A helical minibinder against a DUF4375 domain-containing protein

The target is a DUF4375 domain-containing protein from Gammaproteobacteria, possibly one domain of a longer chain. Its binding site is mostly helical, with acidic side chains surrounding patches of aromatic and aliphatic surface.

Target sequence: MNQIPTEEDWIESPSGLIEDLDVLHAHDIFIGKSNAEMLPEYKGHVLMLSEDLYWMPKKPFQYYIFGFRDYVINGDFGFYERSDAASAFLELILIKLKKQPDYVLPVLPDLFKDIEYIANHQALYEADEDIYGNFKALWAEINEYSTDT

Starting binder, 68 residues: SRGFEERIKAIEEATRRTKRMIRKAEKKKDDDDEEERKAQIKGGFEYLEKLEKMKEEIVKFYDERLKQ

Predicted complex (target, then binder):
């Protein structure tokens, strides 16, 4: 059952306060909202919200990453926003796998088909390869973390 | 804060990418799809405005909290 993260889920400090401004920015925007409620907020703000996801504690991240996935798969984009949305999502997953794999690995099976879809439809996102690099290369790196060898 | 700098860096990188895409659309001006080219250029400048607004929102948040 997916439940909206509580205030307690955002607190990492013994003080009971959110002392990191980077975490506080994410908290103040996302607290108390479902993924469906956050969906309209992504339009025009995808890079800001992607950075918020980067700074979240583990439980909020594991909930809200599916909302970001929903936006990238089904969002109503303006020009160039779809390129940044798809690129930011793939890069966020990869950087988290590299630096904080315990944030992503438990939810990766539920995201994998969408990651594969995004990476194999770079033209749909209008992300010129000479500007955004190769999405399939990002997918190959991500897939290495899901491969049992 | 490191998060502030990374947020600003991300937007500035997107600004550079968008400017590159606008320039690519401008270089195609002799191609056979002029209406799509014009729409891409106009959309690019509109997105640049959104990126600048997003940067202003980020700066405002951090400035207000650092003064406390």
């Amino acid at each position: 059952m997916n439940q909206i993260p509580t205030e307690e889920d955002w607190i990492e400090s013994p003080s009971g306060l959110i002392e990191d401004l980077d975490v506080l920015h994410a908290h103040d925007i996302f607290i108390g909202k479902s993924n469906a409620e956050m969906l309209p907020e992504y339009k025009g703000h995808v890079l800001m919200l992607s950075e918020d996801l980067y700074w979240m504690p583990k439980k909020p991240f594991q909930y809200y990453i599916f909302g970001f996935r929903d936006y990238v798969i089904n969002g109503d984009f303006g020009f160039y926003e779809r390129s940044d949305a798809a690129s930011a999502f793939l890069e966020l997953i990869l950087i988290k796998l590299k630096k904080q794999p315990d944030y992503v690995l438990p939810v990766l099976p539920d995201l994998f088909k969408d990651i594969e879809y995004i990476a194999n439809h770079q033209a749909l996102y209008e992300a010129d390869e000479d500007i955004y690099g190769n999405f399939k290369a990002l997918w190959a790196e991500i897939n290495e973390y899901s491969t049992d060898t | 804060s490191r998060g502030f700098e990374e947020r600003i860096k991300a937007i500035e990188e997107a600004t550079r990418r968008t400017k590159r895409m606008i320039r690519k659309a401008e270089k195609k001006k002799d191609d056979d799809d002029e209406e799509e080219r014009k729409a891409q250029i106009k959309g690019g400048f509109e997105y640049l405005e959104k990126l600048e607004k997003m940067k202003e929102e980020i700066v405002k948040f951090y400035d207000e909290r650092l003064k406390q």

Binder helix 1 presents basic residues to target D52, D84, D128 and D130, while helix 2 covers target F79 and Y80, L47 and M48, and the patch formed by L21, L24 and H25. The structures and binding outcomes described here are all predictions, with no experimental measurements behind them. Each mutant is made from, and compared with, the best design so far, called the template. Mutations always refer to the binder.

1. Where R17Y+Y47N+F61Q is made, predicted affinity falls steeply. In the template, binder R17 and Y47 both bond to target D84, and binder F61 lies against target L24 and H25. The mutant cannot be placed reliably on the target. Losing a salt bridge and aromatic packing together is a plausible cause, but no single mutation can be blamed.

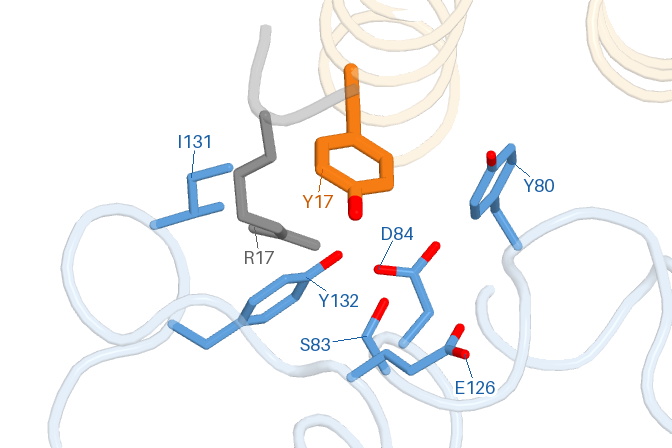
R17Y near target D84, I131 and Y132, with the old side chain gray, the new one orange and target residues blue. Each close-up shows one of several predicted models, with close polar atoms joined by dashes; only those that persist from model to model count as bonds in the text.

2. If R7K+Q40L+F61W is made, the binder is expected to bind better. Binder K7 keeps the salt bridge to target D52 but lacks arginine's hydrogen bonds to the target backbone. Binder L40 retains a backbone hydrogen bond to target Y80. Binder W61 still covers target L24 and H25, and its larger ring, with an NH donor, also reaches L21 and hydrogen-bonds to D28. That may explain the gain, although the mutations are not separated. This mutant becomes the template.

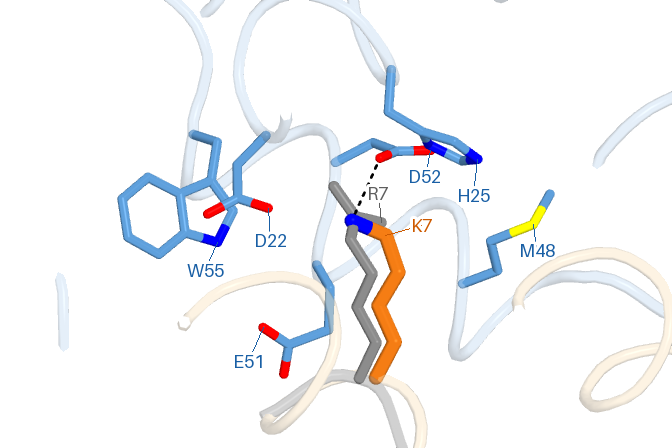
R7K among target H25, M48, E51 and D52.

3. K7H+E57V+L66I presumably makes the binder far inferior to the template, and no dependable model of the complex emerges. Histidine, short and mostly neutral, is unlikely to sustain the salt bridge to target D52, and valine cannot reproduce glutamate's hydrogen bond to target H45. Packing against target L21 may also suffer.

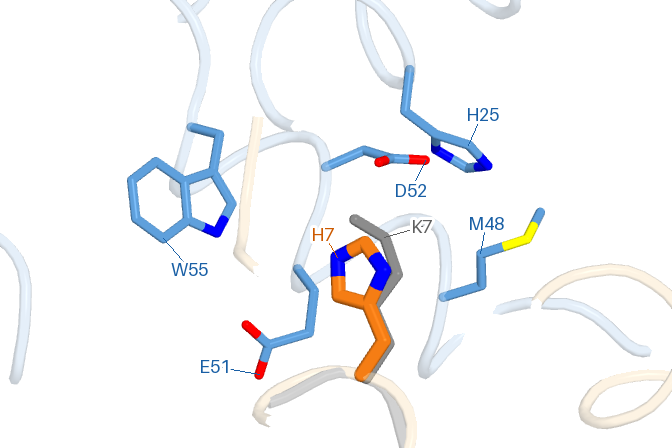
K7H, laid onto the template's pose, near target E51 and D52.

4. Carrying G3Y+A10K+A14Y, the binder is predicted to attach about as firmly as before. Binder Y3 rests on target D22 and W55, binder K10 pairs with target E51, and binder Y14 hydrogen-bonds to target S87 and E91. Binder positions 1 and 3 lose their hydrogen bonds to target D22, which may offset these additions. The template stays.

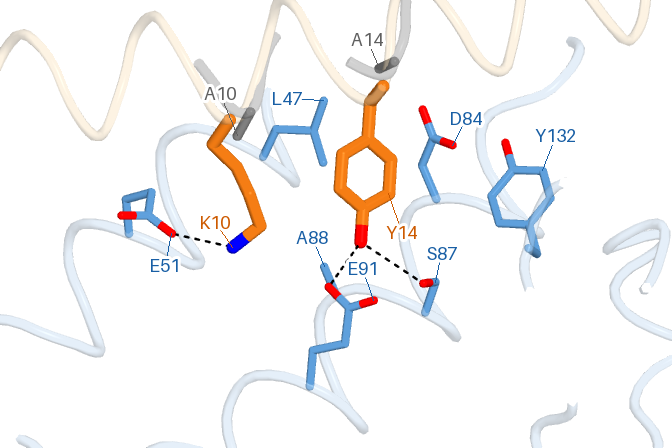
A14Y and A10K facing target L47, E51, S87 and E91.

5. The E6D+Y47P+K50R mutant is expected to associate less readily than the template. Binder P47 touches target F79 and Y80 but loses tyrosine's hold on E81 and D84, and proline probably strains helix 2. Binder position 50 trades its salt bridge with target E81 for a hydrogen bond to the F79 backbone, while binder D6 remains close to like-charged target E51.

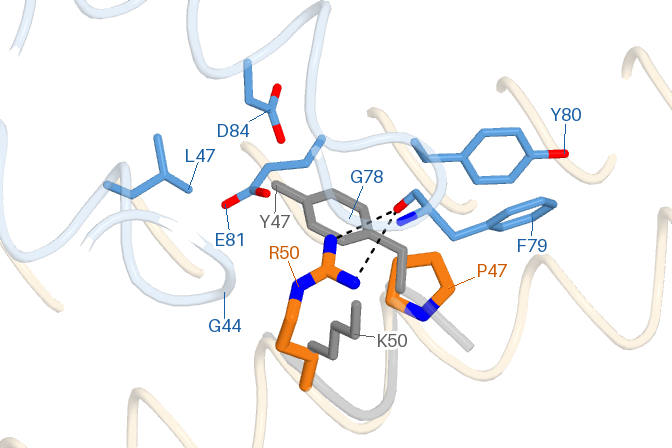
Y47P and K50R near target F79, Y80, E81 and D84.

6. Set against the template, R2K is computed to be equivalent. Lysine lies on target W55 as arginine does, suggesting that either long cationic side chain suits this ring.

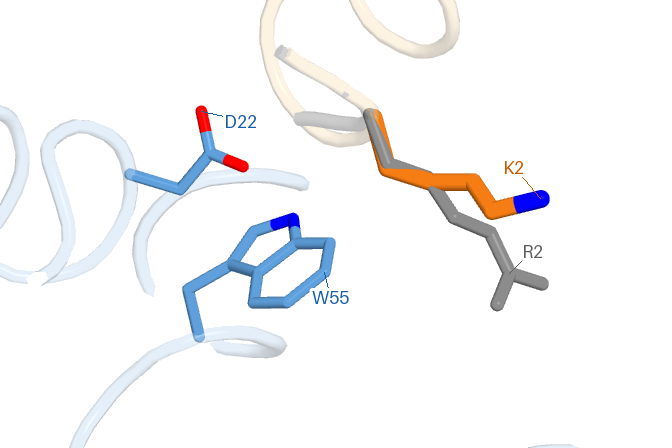
R2K beside target D22 and W55.

7. With T18I+M21F+Y62Q, modelled affinity drops sharply, and the binder sits differently. Binder positions 18 and 21 leave target Y80 for L47 and D84, respectively, and binder Q62 keeps none of tyrosine's contacts with target D22 and H25. Added bulk near target Y80 may force the shift, though the missing tyrosine could matter as much.

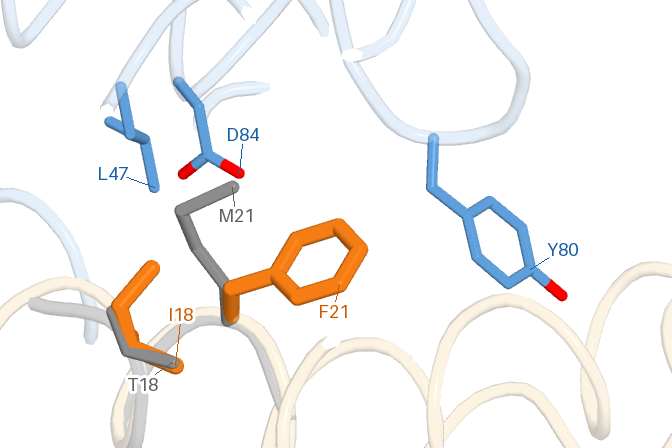
M21F and T18I near target L47, Y80 and D84, with the old binder laid onto the new pose.

8. If M21Q is made, the binder is predicted to bind about equally well. Glutamine, similar in length to methionine, still meets target Y80 and I131, so shape may count for more than polarity here.

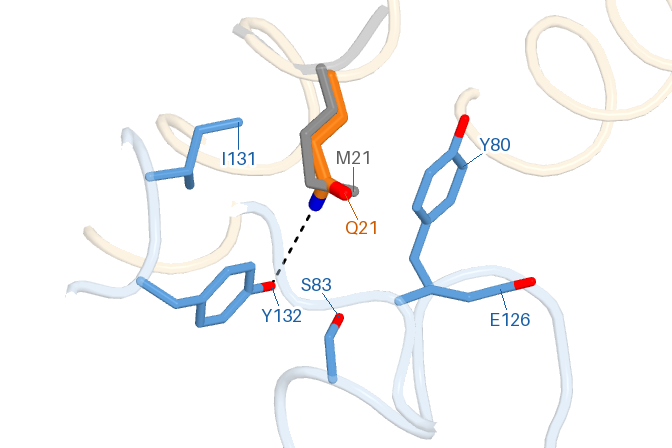
M21Q beside target Y80 and I131.

9. E6S presumably leaves binding on par with the template. Serine replaces a close approach of like charges with a hydrogen bond to target E51. Elsewhere, binder R20 loses its bond to the backbone of target D130, perhaps cancelling the benefit.

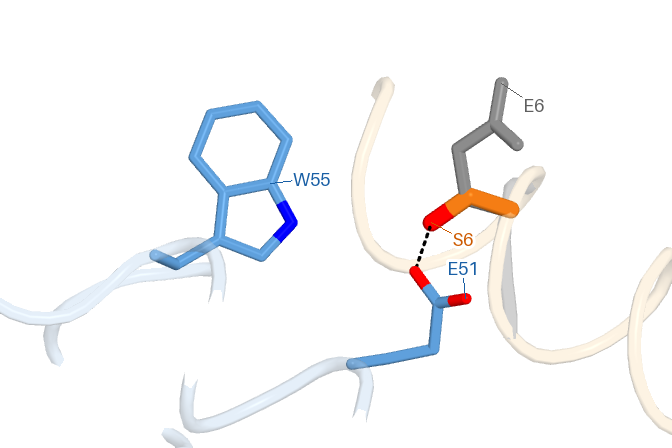
E6S beside target E51 and W55.

10. Carrying A25V, the binder is expected to attach more firmly. Alanine at this helix 1 position makes no lasting contact, and valine only grazes target Y80. Binder R17 gains a hydrogen bond to target Y132, while some packing on target I131 and L47 is lost. These small shifts do not clearly explain the gain. The mutant becomes the template.

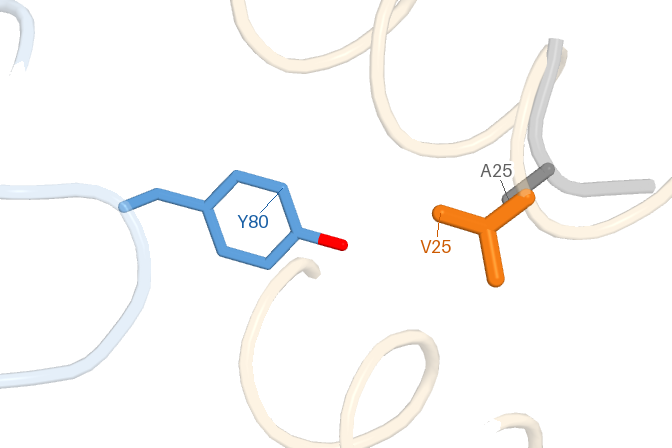
A25V near target Y80.

11. The K27D mutant is predicted to associate as readily as the new template. Neither side chain engages the target from this helix 1 position, which probably explains why charge reversal is tolerated.

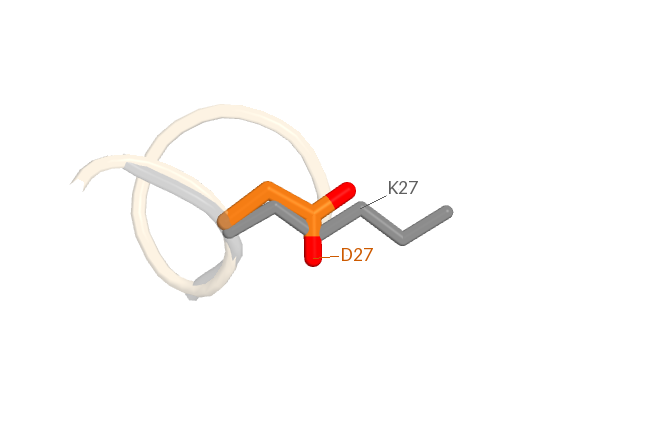
K27D, with no target residue close enough to draw.

12. Against the template, R20F+M21W+K24L is computed to be far weaker. Binder R20 gives up its contacts with target D130 and I131, and binder K24 its salt bridges to target D128 and D130. Their nonpolar replacements find no partners, although binder W21 packs against target F79 and Y80. Abandoning the acidic patch is a likely cost, and tryptophan's bulk may add to it.

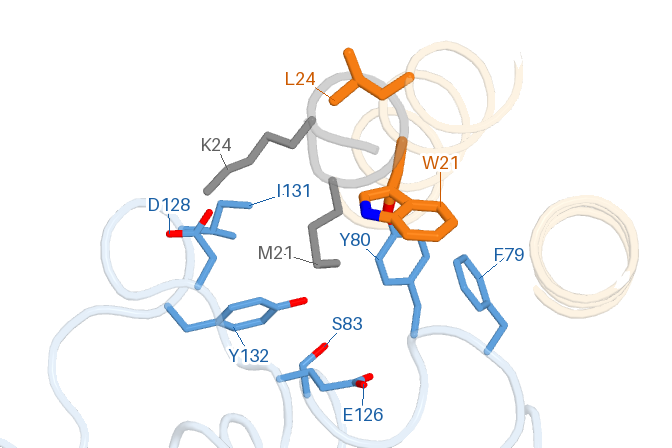
M21W and K24L near target F79, Y80 and D128.

13. Where R65A is made, predicted affinity is preserved. Alanine forfeits the salt bridge to target D28 and only brushes L21, so this charge pair at the end of helix 2 appears dispensable.

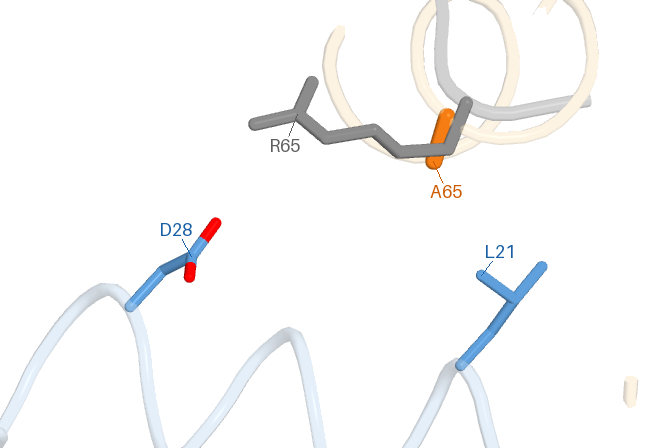
R65A beside target L21 and D28.

14. With L40R, the binder is expected to bind about equally well. Arginine keeps the backbone bond to target Y80 and adds a salt bridge to E126, but lacks the packing on target F79 that leucine shows in this template. The exchange seems even.

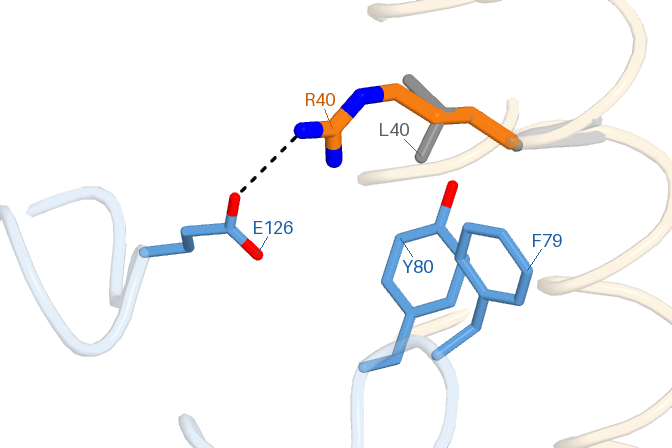
L40R among target F79, Y80 and E126.

15. M21Q, now alongside A25V, presumably leaves binding level with the template. Glutamine holds on to target Y80 but not Y132, again suggesting that methionine itself is not required.

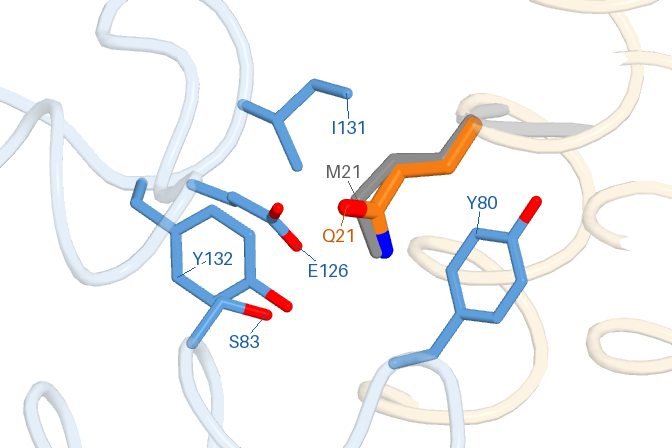
M21Q near target Y80 and Y132.

16. Carrying E6S+K38L+K50Q, the binder is modelled to attach with similar firmness. Binder S6 again bonds to target E51, binder Q50 loses the salt bridge to target E81, and position 38 stays out of contact. The effects may cancel, or each may be small.

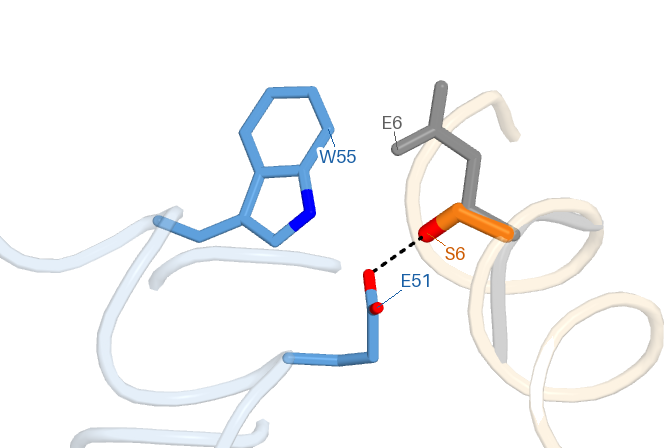
E6S facing target E51 and W55.

17. The E6S+R16V+M54E mutant is expected to associate about as readily as the template. Binder E54 keeps methionine's packing on target H45 and M48 and hydrogen-bonds to H45, apparently replacing the bond that binder E57 loses. Binder S6 bonds to target E51, and position 16 makes no lasting contact.

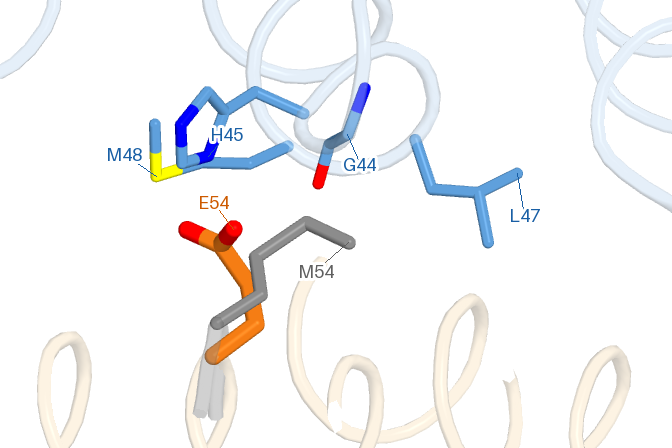
M54E beside target H45, L47 and M48.

18. Compared with the template, R2K+M21Q+D30G is computed to be equivalent. Binder K2 and Q21 stay on target W55 and Y80, respectively, as they do singly, and binder position 30 lies in a loop that does not engage the target.

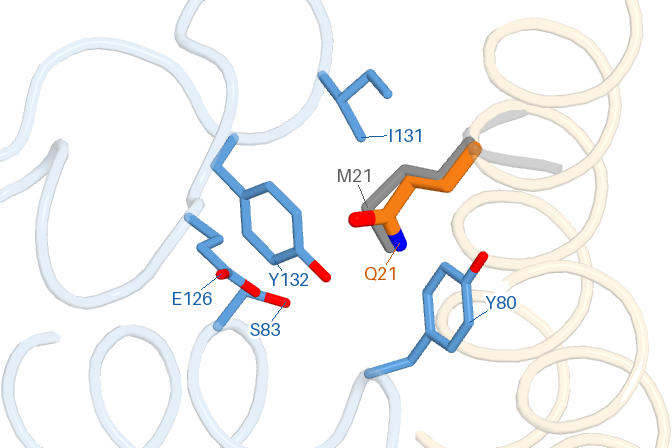
M21Q among target Y80, I131 and Y132.

19. Where R20E is made, predicted affinity holds steady. Glutamate loses the hydrogen bond to the backbone of target D130 but still lies against I131. Positive charge here seems unnecessary, so the decline in mutant 12 more likely reflects lost packing or the changes at binder positions 21 and 24.

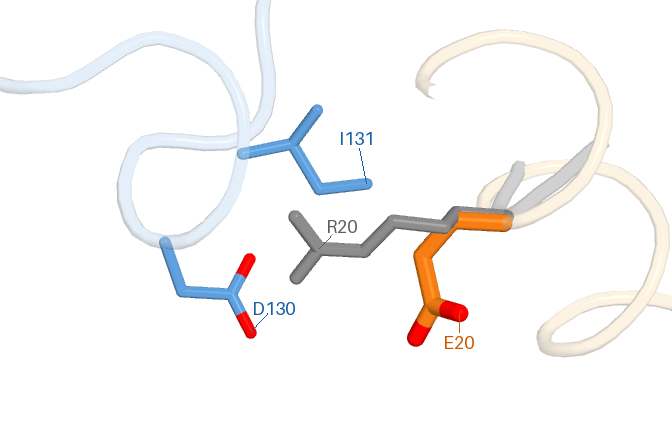
R20E beside target D130 and I131.

The best design overall is mutant 10, which carries R7K+A25V+Q40L+F61W. It is predicted to bind better than the starting design, through a confidently modelled interface.

Final binder: SRGFEEKIKAIEEATRRTKRMIRKVEKKKDDDDEEERKALIKGGFEYLEKLEKMKEEIVKWYDERLKQ

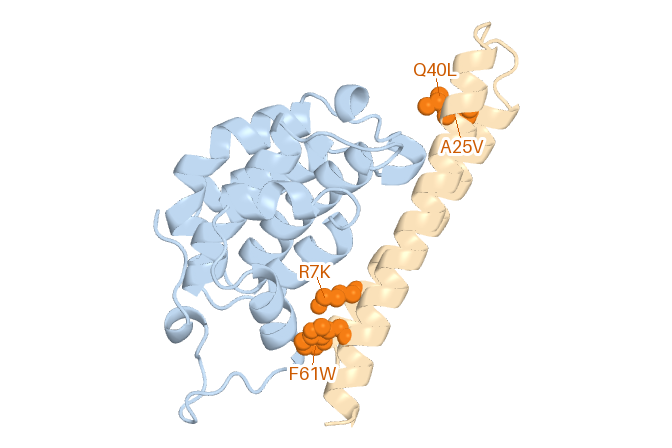
The final complex, with the target pale blue, the binder pale orange and the side chains of R7K+A25V+Q40L+F61W as orange spheres.

The predictions favor a binder that meets the target's acids with basic side chains on helix 1: K7 for target D52, R17 for target D84, and K24 for target D128 and D130. On helix 2 they favor aromatics that also hydrogen-bond: Y47 at target Y80 and D84, W61 at target L24, H25 and D28, and Y62 at target D22. These roles are inferred from combined mutations; only the preference for valine over alanine at binder position 25 is isolated. Binder position 21 accepts the slender methionine or glutamine, position 40 accepts leucine or arginine, and positions 20 and 65 need no positive charge.

The predictions disfavor combinations that strip away the basic or aromatic anchors, put a large ring at binder position 21, or place proline within helix 2. An added hydrogen bond or salt bridge does not by itself ensure stronger predicted binding.